Designing a minibinder against ribonuclease VapC

The surface we want to cover on the bacterial ribonuclease VapC is made of helices and their adjoining loops, with hydrophobic side chains lying among charged ones, mostly glutamates. Our binder has 92 residues and meets it with its first and third helices.

Target: MLLDSNIIIYAAQPENGRLREFVAEHEPKVSALSYVETLGYHRLTEIEQQFLEEFFSVSLVIPISQTVLEQAVALRQTRRMSLGDAIIAGTALSHNLKLVTRNIKDFQWIEGLQLLNPFEV

Starting binder: EREERILRRIKRFFRSVNSLLDEFLESGSFDDAEGVVEKALEAYEELVEEPENAKPSERARRKFKFYQSLIRFIFWQLAEKVEEREREEEKQ

Here is the predicted structure of the unmutated complex.
């Protein structure tokens, strides 16, 4: 399983204990893109930053390889999508991973991509 | 087998402290909250000291550190909630 960047942010919120249990149980992978998207947020609190730094230090981080880039390029040539969404989806496709996201409709058009919304399980 | 026991114990502990945080959020507080958090922290410290003698595999060590990361985050949140409750009680 591969986490969307927003899922990582949600796991750092106190009220999302069920999501933290899901993350702990499945031990999902994360993209190197998510490092930038989460830790690069200008309004992070000190606690959030400490959590994210530690979280990435112990997580399985998938680099943005040439294969991931080629997949992301192909996706963006098919339909308008953000750079971040294309890289995340390209990572999931390249590594045959289920994408964990709250925004199912943003990705459901992508053939061969399995999706899971952890808030609806 | 020794690795599996260590992982089961930290996983169980993680679920307990995660549930404790949920209880704080739902009720706003509970009696002797500071004491409960202190006891939980002591149990955590004992739990993480035991694995030093186990020499676990790299995979098991990574899983253990992953649980530790989540547990430390929960303790940060619990400590913040206890401090907020104490500040509110002092104002009353």
């Amino acid at each position: 399983m591969l986490l969307d960047s927003n899922i990582i942010i949600y796991a750092a919120q106190p009220e999302n204990g069920r999501l933290r249990e899901f993350v702990a149980e499945h031990e999902p992978k994360v993209s190197a893109l998510s490092y930038v998207e989460t830790l690069g947020y200008h309004r992070l609190t000190e606690i959030e930053q400490q959590f994210l730094e530690e979280f990435f230090s112990v997580s399985l981080v998938i680099p943005i390889s040439q294969t991931v880039l080629e997949q992301a390029v192909a996706l963006r040539q098919t339909r308008r999508m953000s750079l971040g969404d294309a890289i995340i989806a390209g990572t999931a496709l390249s590594h045959n991973l289920k994408l964990v996201t709250r925004n199912i409709k943003d990705f459901q058009w992508i053939e061969g991509l399995q999706l899971l919304n952890p808030f609806e399980v | 087998e020794r690795e599996e026991r260590i992982l089961r114990r930290i996983k169980r502990f993680f679920r307990s402290v995660n549930s404790l945080l949920d209880e704080f959020l739902e009720s706003g507080s509970f009696d002797d909250a500071e004491g409960v958090v202190e006891k939980a922290l002591e149990a955590y410290e004992e739990l993480v000291e035991e694995p030093e003698n186990a020499k676990p595999s790299e995979r098991a060590r990574r899983k253990f550190k992953f649980y530790q990361s989540l547990i430390r985050f929960i303790f940060w949140q619990l400590a913040e909630k206890v401090e907020e409750r104490e500040r509110e009680e002092e104002k009353q």

Every structure and binding effect here is a model's prediction, and none is an experimental finding. Each variant is built on the best design so far, the incumbent, and compared with it. Changes always refer to the binder.

We begin with L21W, in the first helix, where the leucine rests on target P14. Against the incumbent, predicted binding gives a large advantage to the incumbent. No reliable pose emerges; perhaps the bulky indole is hard to accommodate here.

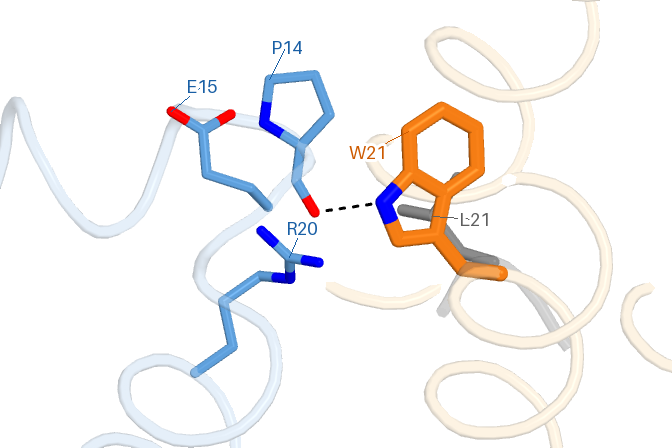
L21W near target P14, E15 and R20, with the old side chain gray, the new one orange and target residues blue. The close-ups each come from a single predicted structure, whose polar contacts are dashed; the text counts only contacts that most of the models share.

W76F replaces a third-helix tryptophan lying against target I47 and Q50. Under this change, predicted binding is worse. The placement is uncertain, but the smaller ring may lose reach, and it cannot donate a hydrogen bond.

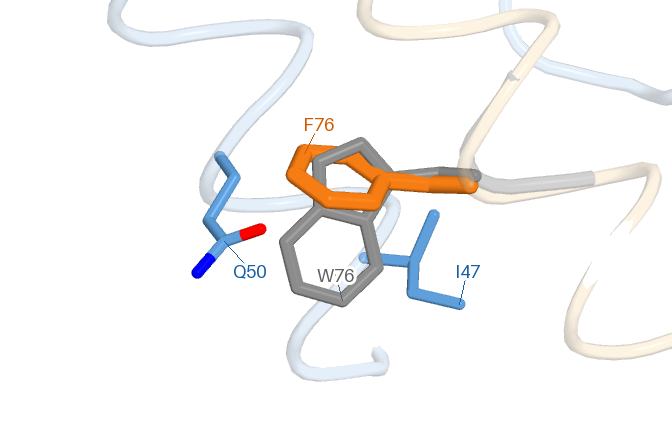
W76F beside target I47 and Q50.

Now F66V with F73K, both in the third helix. Binder F66 covers target V23, A24, F55 and V58, while binder F73 touches target A12, R20, I47 and F51. With both introduced, the complex is predicted to be much weaker, with no dependable pose. Shrinking one hydrophobic side chain and charging the other could each be costly.

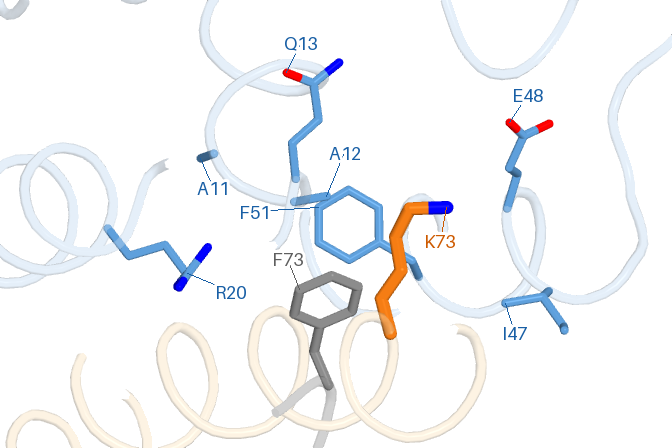
F73K near target A12, R20, I47 and F51.

Take F14Y, L25F, F73M and Q77L together. Binder F14 touches target R20, E21 and A24; binder L25, target P14 and E15; binder F73, the patch around target F51; and binder Q77, target P14. Honestly, the prediction looks like a step backward. Without a settled pose, we cannot single out a cause.

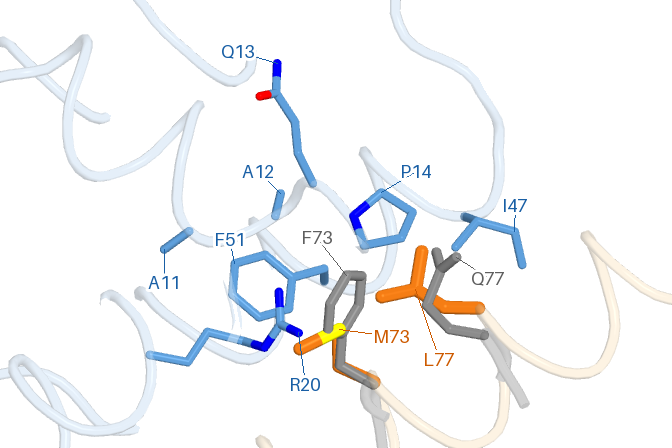
F73M and Q77L near target A12, P14, I47 and F51.

F73Y adds a hydroxyl to the ring touching target A12, R20, I47 and F51. One would expect this variant to bind more tightly, and it becomes the incumbent. The pose shifts, and the tyrosine packs against target A12, I47, E48 and F51, hydrogen-bonding to E48. Binder K65 also gains a salt bridge to target E54. Tyrosine probably suits this site by keeping the aromatic packing while offering a polar tip.

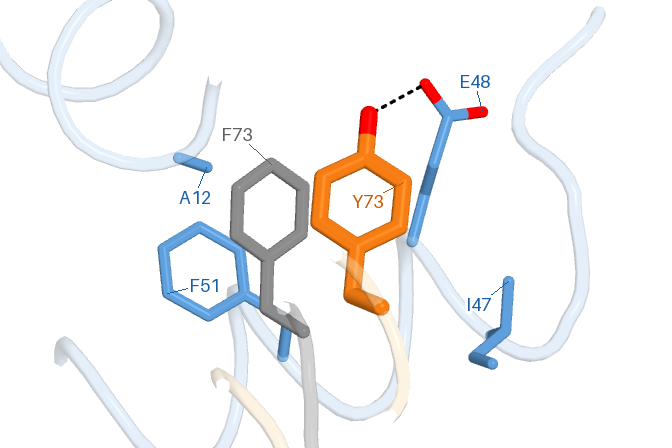
F73Y with target A12, I47, E48 and F51, the old binder laid onto the new pose.

S69M changes a third-helix serine that now touches target Q50 and E54. Against the incumbent, the prediction is a tie, so serine stays. Methionine reaches target F51, E54, F55 and V58, but the pose moves and binder K65 loses its salt bridge. Gains and losses may cancel.

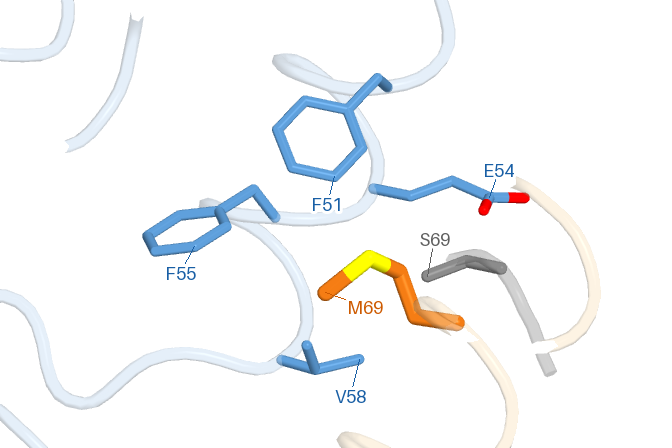
S69M with target F51, E54, F55 and V58.

F66L alters the ring currently sitting on target F51, E54, F55 and V58. Under this change alone, predicted binding is far worse, and the binder finds no convincing position. Leucine is hydrophobic too, so I suspect its shorter, branched shape fits poorly.

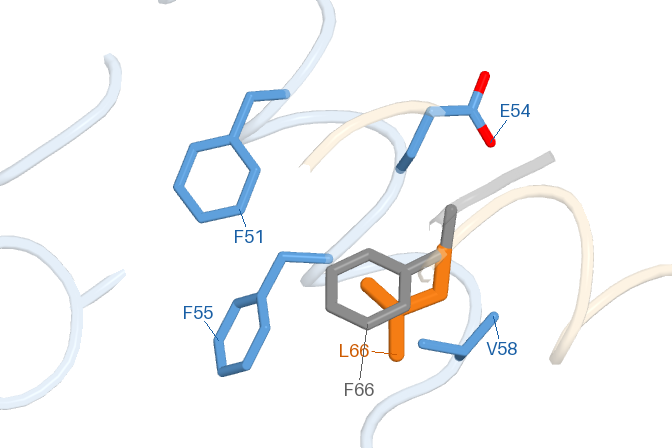
F66L, laid onto the earlier pose, with target F51, E54, F55 and V58.

K65E reverses the charge of the third-helix lysine paired with target E54. When it is introduced, the modelled complex is weaker. The pose shifts, the salt bridge disappears, and the new glutamate touches target V58. An acid near target E54 is plausibly repelled.

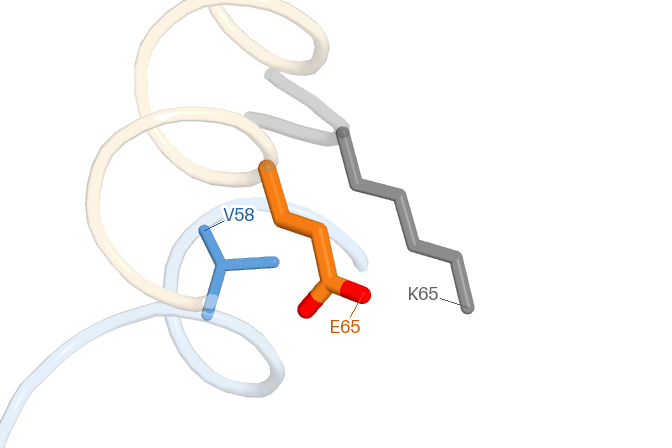
K65E beside target V58.

Consider L21K, L25E, F66I and R72K. Binder L21 grazes target P14 and R20, and binder L25 touches target P14 and E15. Binder F66 covers the patch around target F55, while binder R72 skims target I47 and Q50. Frankly, this looks like a long step backward in the prediction. No trustworthy pose remains; charging both leucines and shortening position 66 are all suspects.

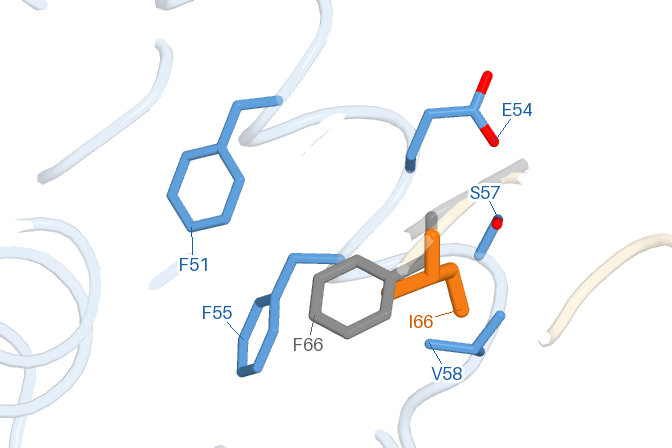
F66I, laid onto the earlier pose, with target F51, E54, F55 and V58.

L25Q and L70M replace a leucine on target P14 and E15 and a third-helix leucine on target A12 and F51. We would expect this variant to bind more weakly. The glutamine only brushes its neighbours, while the methionine touches target R20 and F51. Lost packing on the proline may matter, though the changes are not separated.

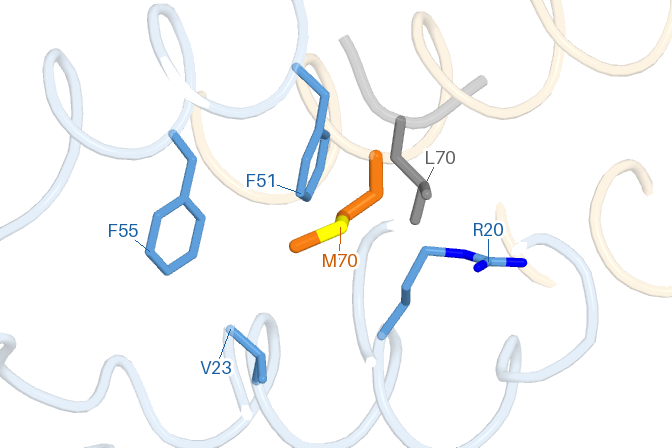
L70M with target R20, V23, F51 and F55.

Next come L25Y, K63W, R72Q and Q77F. Binder L25 rests on target P14 and E15, and binder K63 pairs with target E27. Binder R72 skims target I47 and Q50, while binder Q77 touches target P14 and hydrogen-bonds to the target A12 backbone. In predicted binding, the advantage goes heavily to the incumbent. The pose is unresolved, but added bulk and lost positive charge could both hurt.

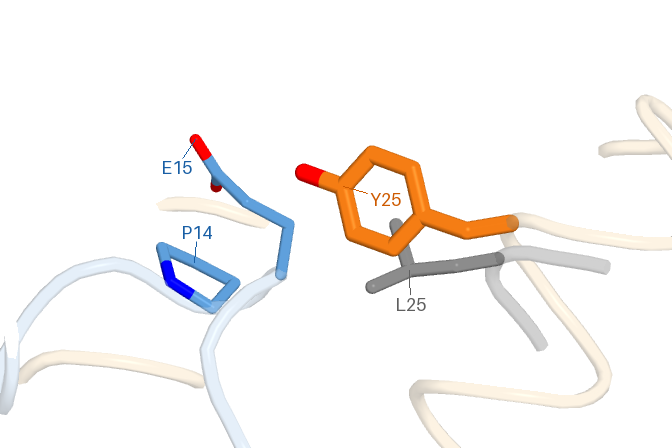
L25Y beside target P14 and E15.

F14T, L25I, F66S and S69L arrive together. The old residues touch, respectively, target R20; P14 and E15; the F55 patch; and Q50 and E54. Under these changes, computed binding is far worse, with no credible pose. Serine at 66 gives up a large hydrophobic surface, a likely contributor.

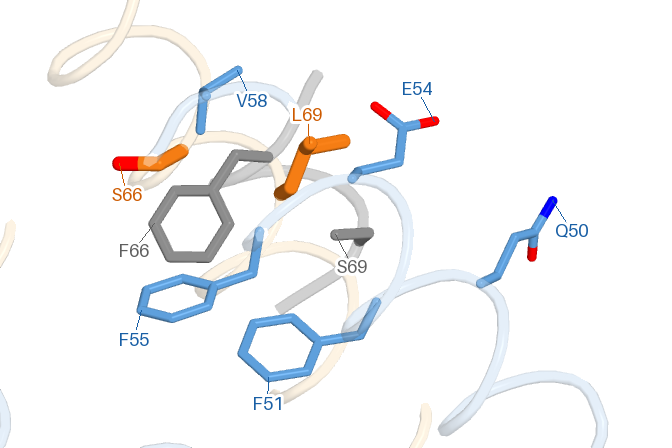
F66S and S69L with target Q50, F51, E54, F55 and V58.

N18E changes a first-helix asparagine hydrogen-bonded to target R20, and P56M a loop proline with no steady target contact. With both introduced, the predicted complex is tighter, and we carry both forward. The glutamate touches target G17 and forms a salt bridge with target R20, while the methionine makes no lasting contact. As the pose shifts, binder K11 and R15 pair with target E25 and E21, and binder K65 releases target E54. Charge matching is an attractive explanation, but the loop change may contribute.

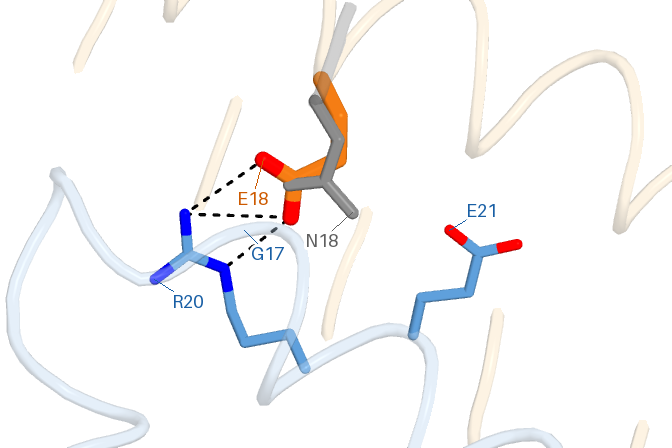
N18E with target G17, R20 and E21.

W76R returns to the tryptophan on target I47 and Q50. Honestly, this looks like a predicted improvement, and it becomes the incumbent. Arginine keeps that packing, hydrogen-bonds to target Q50 and forms a salt bridge with target E54. The site seems to reward a long side chain with a polar end, which phenylalanine lacks.

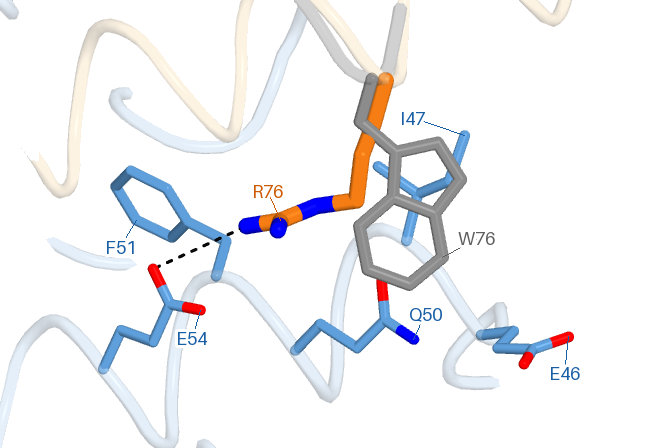
W76R with target I47, Q50 and E54.

Now L47I, at a second-helix position with no steady target contact, and Y67R, whose third-helix tyrosine lies on target A24. One would expect this variant to bind far more weakly. The isoleucine stays off the interface, and the arginine hardly reaches target A24. The pose shifts, and binder K11 and F14 lose contacts. The ring may help seat the binder, although the other change could disturb its fold.

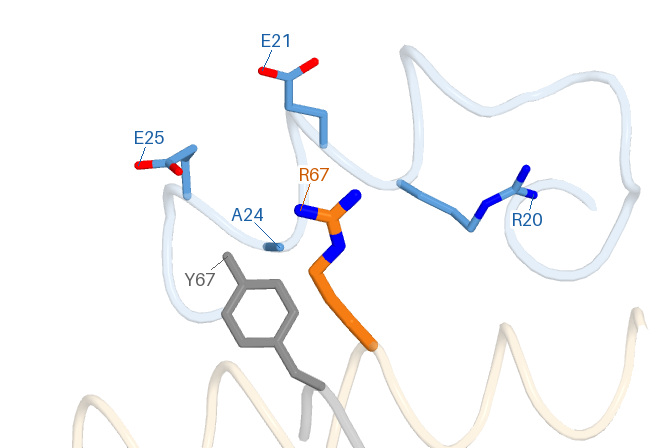
Y67R with target R20, E21, A24 and E25.

K11R swaps the first-helix lysine paired with target E25. Predicted binding against the incumbent comes out even, and lysine stays. The arginine makes no steady contact, but binder R15 picks up target E25, which may compensate.

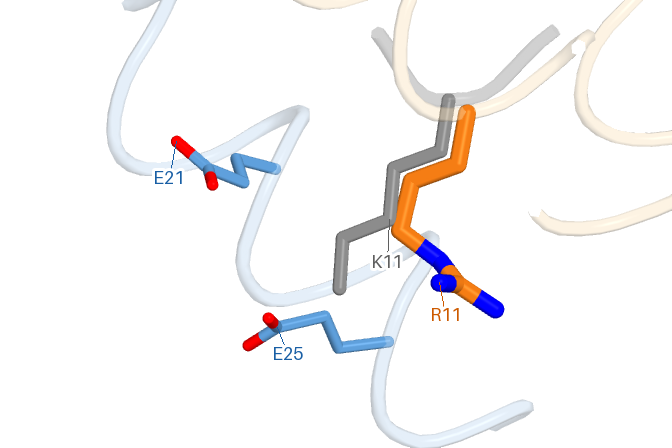
K11R near target E21 and E25.

Take R9A, F66M, S69V and L70I. Binder R9 has no steady target contact, and binder F66 covers target V23, A24, F55 and V58. Binder S69 grazes target E54 and V58, while binder L70 touches target R20 and F51. Under these changes, predicted binding is better, and all four are kept. Methionine retains the ring's partners, valine packs against target F51, E54, F55 and V58, isoleucine keeps target R20, and alanine stays clear. Long, flexible methionine may fit where shorter replacements did not, helped by valine beside it, but no single change can take the credit.

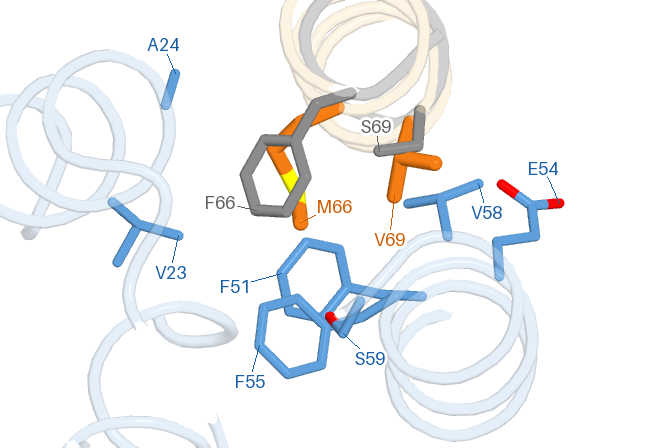
F66M and S69V with target V23, A24, F51, E54, F55 and V58.

L21W now comes with Y73P. Binder L21 rests on target P14; binder Y73 touches target A12, R20, I47 and F51, its hydrogen bond now going to the A12 backbone. With both introduced, the modelled complex is much weaker. Tryptophan packs on target P14 and hydrogen-bonds to its backbone, but proline keeps only target F51. Proline sheds contacts and may distort the helix, and L21W has already fared badly alone.

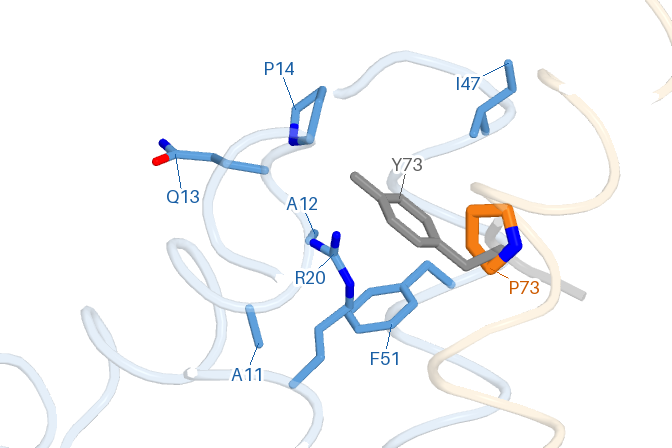
Y73P with target A12, R20, I47 and F51.

I74L and Q77T change a third-helix isoleucine without steady target contact and a glutamine touching target P14 and I47. The prediction looks like a wash, so the incumbent stands. Leucine just brushes target R20, and threonine keeps target P14 while losing I47. Those differences seem to matter little.

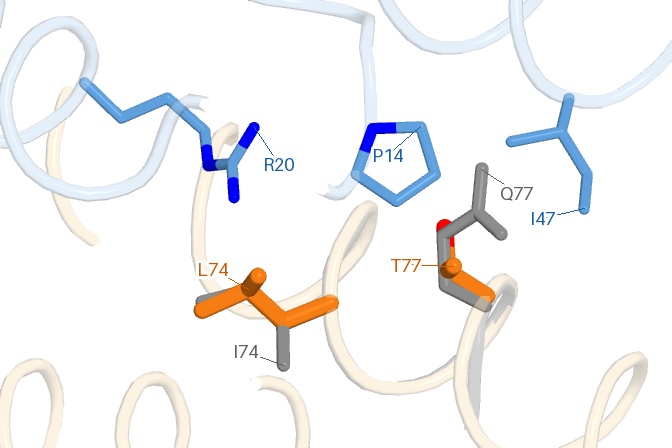
Q77T and I74L with target P14, R20 and I47.

The best design therefore carries R9A, N18E, P56M, F66M, S69V, L70I, F73Y and W76R. It is predicted to bind far better than the start, with a confidently modelled interface.

Final binder: EREERILRAIKRFFRSVESLLDEFLESGSFDDAEGVVEKALEAYEELVEEPENAKMSERARRKFKMYQVIIRYIFRQLAEKVEEREREEEKQ

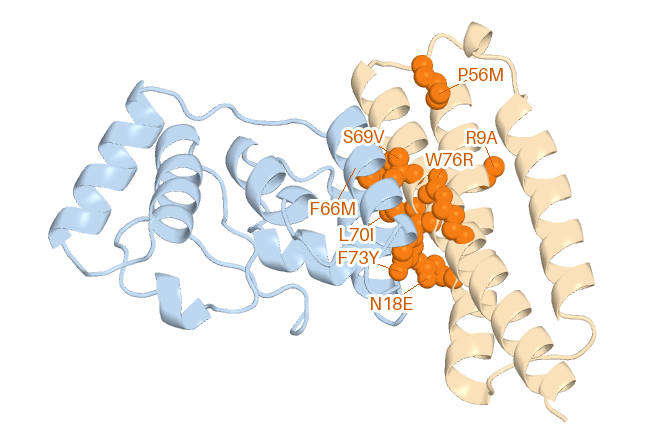
The final complex, with the target pale blue, the binder pale orange and side chains that differ from the start as orange spheres.

So what does this target want? The predictions favor hydrophobic cover over target V23, A24, F51, F55 and V58, supplied by methionine at binder position 66 with valine at 69, or earlier by phenylalanine at 66. They favor tyrosine at 73, combining packing with a hydrogen bond, and arginine at 76, reaching target Q50 and E54. Those two preferences rest on single changes. More tentatively, they favor glutamate at binder position 18 opposite target R20, leucines at 21 and 25 over target P14, tyrosine at 67, and positive charges facing the target's glutamates.

They argue against tryptophan at binder position 21, glutamate at 65, leucine at 66 and phenylalanine at 76. On the evidence of combined changes only, they also discourage shorter side chains at 66, and lysine or proline at 73.